Shaping a minibinder for a STAS domain protein

The target is a STAS domain-containing protein from Ignavibacteria, and the sequence used here may be just one domain of it.

Target sequence: MSEDFTIISELNNNILVLKTNGYINNTGGEKIAQEFSKHQDSVKKVVIDLEKSNVVNSIGISYLLEIVESLNESGGKLFFTNLDPTIEKTFQIMGIFQFAEKTDSIDSVVG

Starting binder, 65 residues: MSKKSNRRLRRRFRRFLRFLYRYYKNRNPEVARIIAEGLENADAFDDEEQAAFFEELLEFILAQQ

The site is mostly helical. On the target, nonpolar I61, L65, I93, M94 and F99 are joined by polar S58 and S62, acidic E66 and E69, and basic K89. The binder meets this surface with its first and third helices. All structures and binding effects here come from computation, and none is an experimental finding. Each variant is compared with the parent sequence, meaning the best design up to that point, and every replacement is in the binder.

What's the effect of Y24D on binding to the target?

Prediction: Negative. Y24, in the binder's first helix, hydrogen-bonds to the backbone of target I93. With aspartate there, the model finds no dependable binding arrangement. A short, charged side chain probably makes a poor substitute for a long aromatic one beside this nonpolar patch.

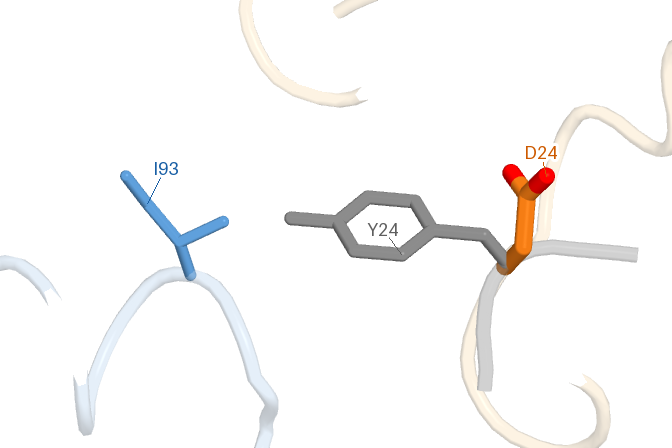
Y24D beside target I93, with the old side chain gray, the new one orange and target residues blue, as in every close-up. In every panel, a dashed line is a polar contact in that particular model; the discussion ignores those that don't recur across predictions.

With I61W, is binding to the target tightened or loosened?

Prediction: Loosened, by the look of it. Binder I61, in the third helix, rests against target I93. The tryptophan variant cannot be placed with confidence, perhaps because its broad, rigid ring needs more room than this position offers.

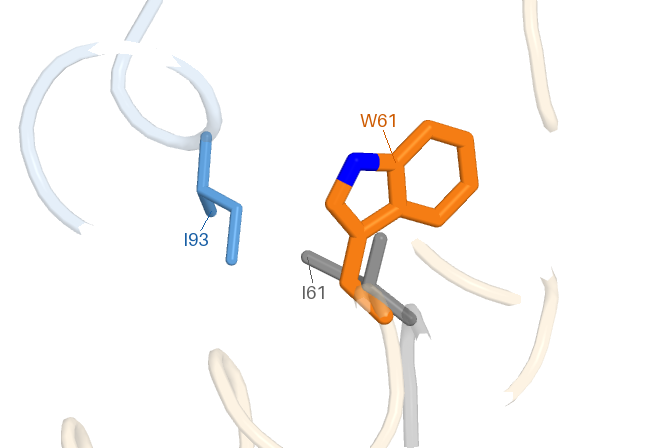
I61W near target I93, with the variant overlaid on the parent's pose.

Does F13A tend to improve or spoil binding to the target?

Prediction: It tends to spoil it. The ring of F13, in the binder's first helix, lies against target S58. Alanine removes that ring, and the complex becomes uncertain. The phenylalanine may both cover target surface and support neighboring binder side chains.

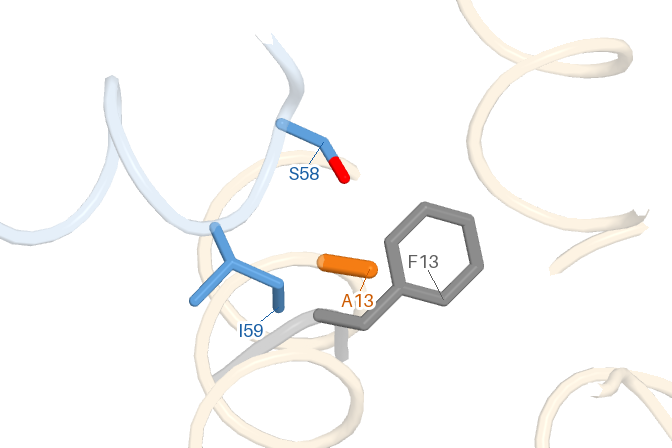
F13A near target S58 and I59, overlaid on the parent's pose.

What's the effect of L9Y+R12L+Y24S on binding?

Prediction: Negative. All three sit in the binder's first helix. L9 touches target N26, while R12 lies along target I59, S62 and Y63, hydrogen-bonding to S62 and forming a salt bridge with E66. Leucine can make neither polar interaction, and serine lacks the reach of Y24. No reliable pose emerges, and the blame cannot be assigned to any one replacement.

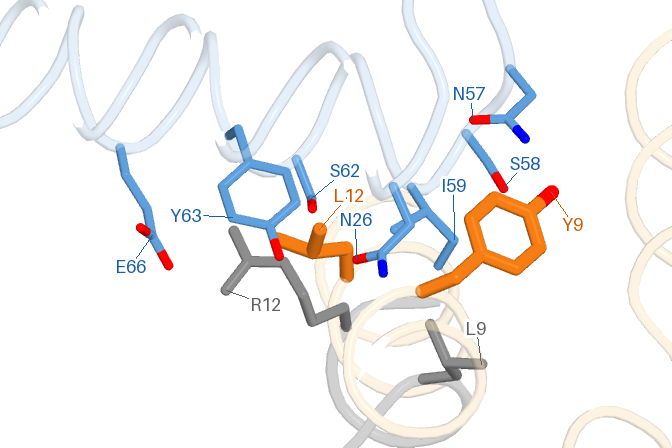
R12L and L9Y near target N26, I59, S62, Y63 and E66, overlaid on the parent's pose.

With L20A, is binding tightened or loosened?

Prediction: Greatly tightened, by the look of it. L20, in the binder's first helix, presses on target M94, whereas alanine makes no lasting contact with the target. Binder F54 also loses touch with M94. Lost contacts do not explain a gain, but one possibility is that leucine crowds the interface and a smaller residue lets the helices settle. L20A joins the parent sequence.

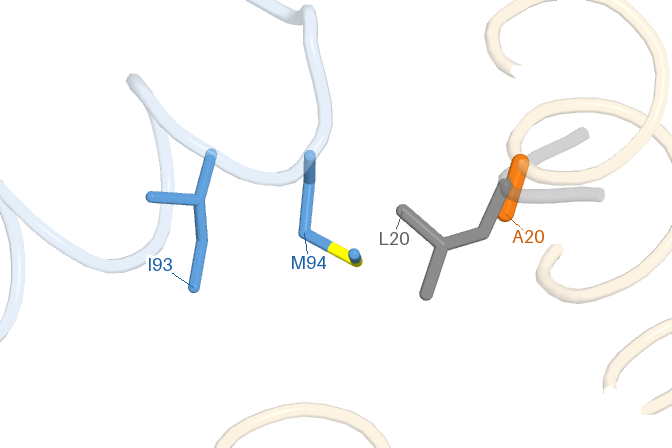
L20A beside target I93 and M94.

Does G38L tend to improve or spoil binding?

Prediction: It tends to spoil it badly. G38 lies in the binder's second helix and has no persistent target contact, yet leucine here leaves the model without a trustworthy complex. Glycine often sits where helices approach closely, so the added bulk may disturb the binder's own fold.

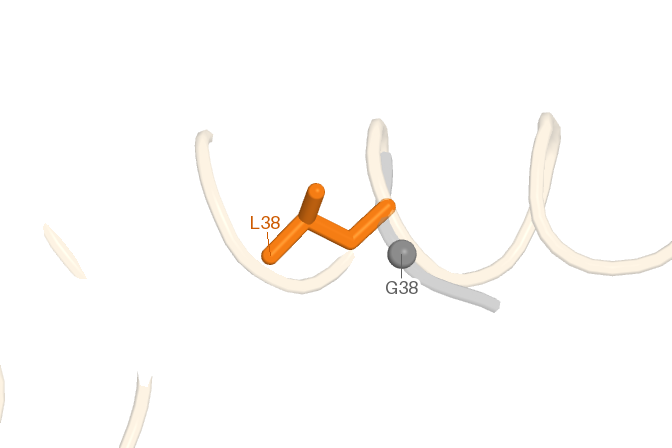
G38L overlaid on the parent's pose, with no target residue near enough to draw.

What's the effect of Y24V on binding?

Prediction: Strongly negative. The parent still has its hydrogen bond from Y24 to the backbone of target I93. Valine has no side-chain donor, is much shorter and is less comfortable in a helix. Its binding arrangement is unresolved, which suggests that nonpolar character alone is not enough here.

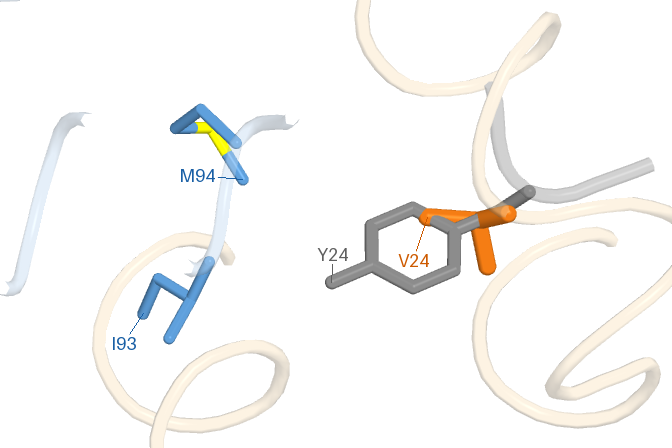
Y24V near target I93 and M94, overlaid on the parent's pose.

With L62D, is binding tightened or loosened?

Prediction: Loosened, it appears. L62, in the binder's third helix, nestles against target K89 and I93. Aspartate gives up that packing and forms a salt bridge with K89. An exposed charge pair competes with water, and this one apparently does not repay what is lost.

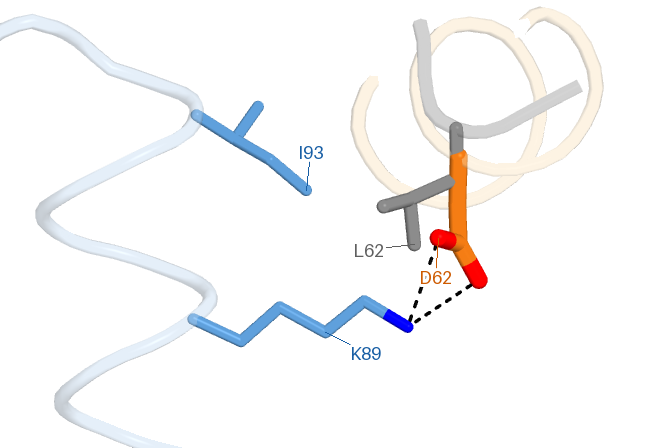
L62D beside target K89 and I93.

Does Y24M tend to improve or spoil binding?

Prediction: It tends to spoil it severely. Methionine is long and suits a helix, but it cannot reproduce tyrosine's hydrogen bond to the backbone of target I93, and again no convincing pose appears. Aspartate, valine and methionine all lack both the ring and the hydroxyl, so either feature could be what matters.

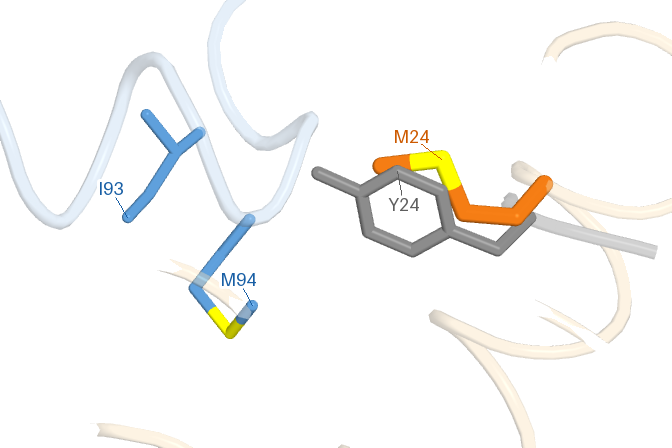
Y24M near target I93 and M94, overlaid on the parent's pose.

What's the effect of R12L+F16H+Y23R on binding?

Prediction: Strongly negative. Along the binder's first helix, L12 still touches target S62 and Y63 but loses arginine's hydrogen bonds and its salt bridge with E66. H16 stays against target I61 and M94, exchanges S58 for L65 and hydrogen-bonds to S62. R23 keeps tyrosine's contact with target G95, loses M94 and Q98, and bonds to the backbone of I93.

Elsewhere, binder R8 reaches target Y63, but binder F13 leaves target S58 and I59, and binder F54 leaves target N57. The new hydrogen bonds may not offset the lost interactions and the added polarity near M94, though the replacements cannot be judged separately.

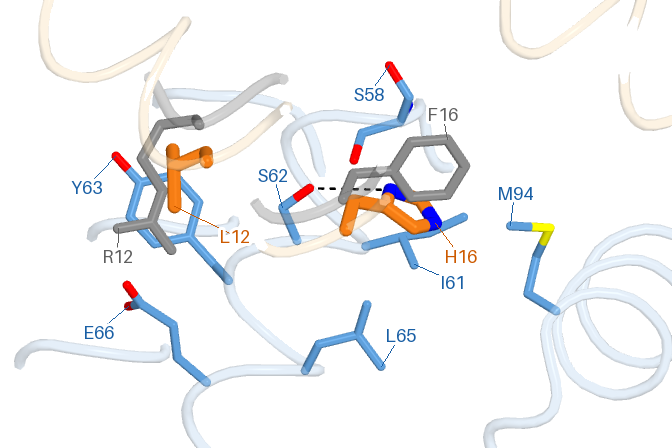
F16H and R12L among target I61, S62, Y63, L65, E66 and M94.

With F54M, is binding tightened or loosened?

Prediction: Tightened, by the look of it. F54, in the binder's third helix, sits against target N57, S58 and I61, while methionine only grazes S58, I59 and S62. The first helix adjusts too. Binder R12 gains a hydrogen bond to target Y63 and packing with E66, giving up I59 and the backbone bond to S62. Binder R15 reaches target L65, and binder L9 leaves target N26. A slimmer, flexible side chain may let the binder seat itself better. The parent sequence now carries L20A+F54M.

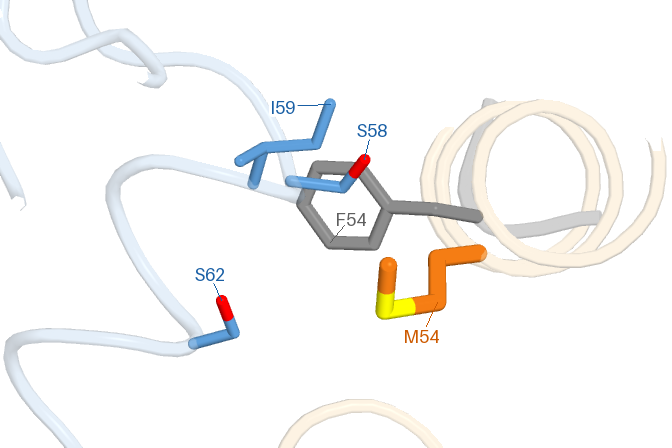
F54M near target S58, I59 and S62, with the earlier binder overlaid on the new pose.

Does Y23A tend to improve or spoil binding?

Prediction: It tends to spoil it. In this parent, binder Y23 covers target G95 and Q98, whereas alanine merely brushes I93, M94 and G95. Binder A20 gains contact with target M94, but binder F16 loses target S62, and binder Y24 loses both its hydrogen bond and its packing with target I93. In this setting, the ring seems to help position its neighbors.

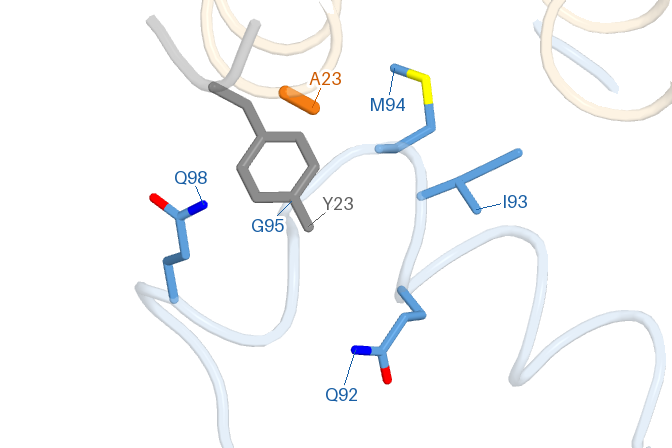
Y23A near target I93, M94, G95 and Q98.

What's the effect of Q65N on binding?

Prediction: Neutral. Q65, at the binder's flexible end, touches target K89 and I93. The shorter asparagine retains only I93, and binder R12 stops packing against target E66. These contacts seem to matter little, and the parent sequence keeps glutamine.

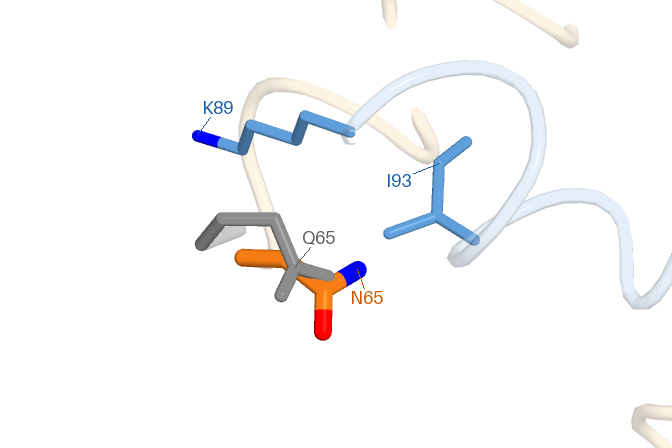
Q65N beside target K89 and I93.

With R12Y+F19R+L62T, is binding tightened or loosened?

Prediction: Much loosened, by the look of it. The variant has no credible pose. Binder F19 normally spreads across target L65, V68, E69, G95, I96 and F99, a largely nonpolar pocket where arginine's charge would probably be unwelcome. Tyrosine removes the positive charge of binder R12 near target E66, and threonine offers less than binder L62 to target K89 and I93. Any of these could contribute.

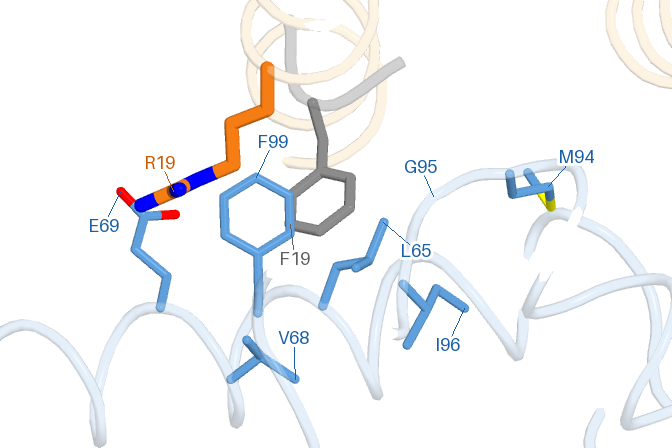
F19R among target L65, V68, E69, G95, I96 and F99.

Does I61L tend to improve or spoil binding?

Prediction: It seems to do neither. Leucine contacts target I93 just as isoleucine does. Binder L58 gains contact with target I61, while binder Y24 stops packing against target I93. Taken with the tryptophan result, this suggests that the position accepts a change of shape at similar size. The parent sequence keeps isoleucine.

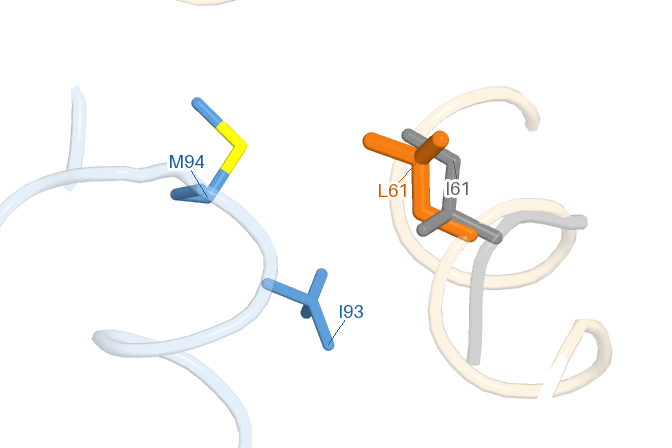
I61L beside target I93 and M94.

What's the effect of R15I+Y23A+L62R on binding?

Prediction: Positive. In the binder's first helix, I15 preserves arginine's packing with target L65, E66 and E69 but loses its salt bridges. Binder R11 and R18 take these over, pairing with E66 and E69 respectively. A23 touches target M94 in place of G95 and Q98. In the third helix, R62 abandons leucine's contacts with target K89 and I93 to hydrogen-bond with the backbone of V56, and binder L58 reaches target N57.

Binder F19 loses target G95, and binder Y24 loses its packing and hydrogen bond with target I93, so that bond is not indispensable. Since Y23A alone is unfavorable, its effect may depend on its partners, or they may simply outweigh it. All three are carried forward, with no way to credit just one.

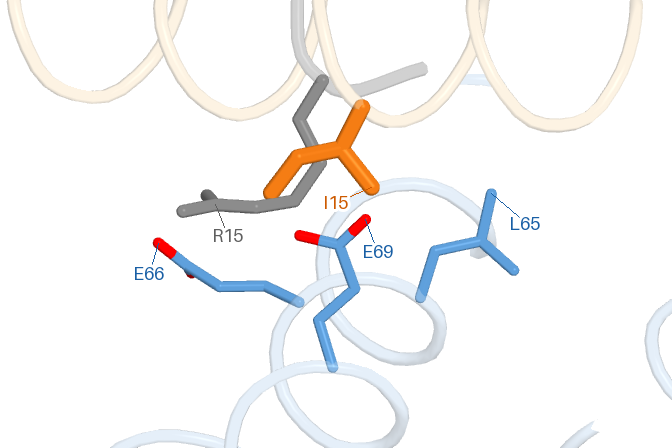
R15I beside target L65, E66 and E69.

The best design overall carries R15I+L20A+Y23A+F54M+L62R. It has a confidently modelled interface and is predicted to bind far better than the starting binder.

Final sequence: MSKKSNRRLRRRFRIFLRFAYRAYKNRNPEVARIIAEGLENADAFDDEEQAAFMEELLEFIRAQQ

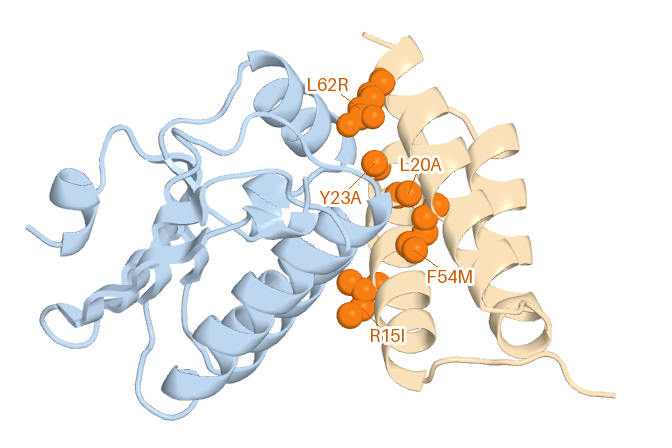
The whole final complex, with the target pale blue, the binder pale orange and side chains that differ from the start as orange spheres.

What does this target want from a binder?

The predictions favor a nonpolar center, with binder F16 against target I61, L65 and M94, and binder F19 against target L65, I96 and F99. Medium-sized aliphatic residues complete it: binder L58 meets target N57, S58 and I61, and isoleucine or leucine at binder position 61 meets target I93. Around this center, binder R11 and R18 pair with target E66 and E69, flanking nonpolar I15, and binder R12 hydrogen-bonds to target S62 and Y63. Binder E55, R62 and Q65 add hydrogen bonds to target S58, V56 and T90 respectively.

The predictions also favor restraint in size, with alanine at binder position 20, methionine at 54 and glycine at 38. Alanine at 23 is supported only alongside R15I+L62R. Binder F13 and Y24 are worth keeping, since replacing them fares poorly even though neither is a main contact in the final complex. The models argue against tryptophan at binder position 61 and aspartate at 62, and, less certainly because they appear only in combinations, against removing R12 or putting polar residues at 16 and 19.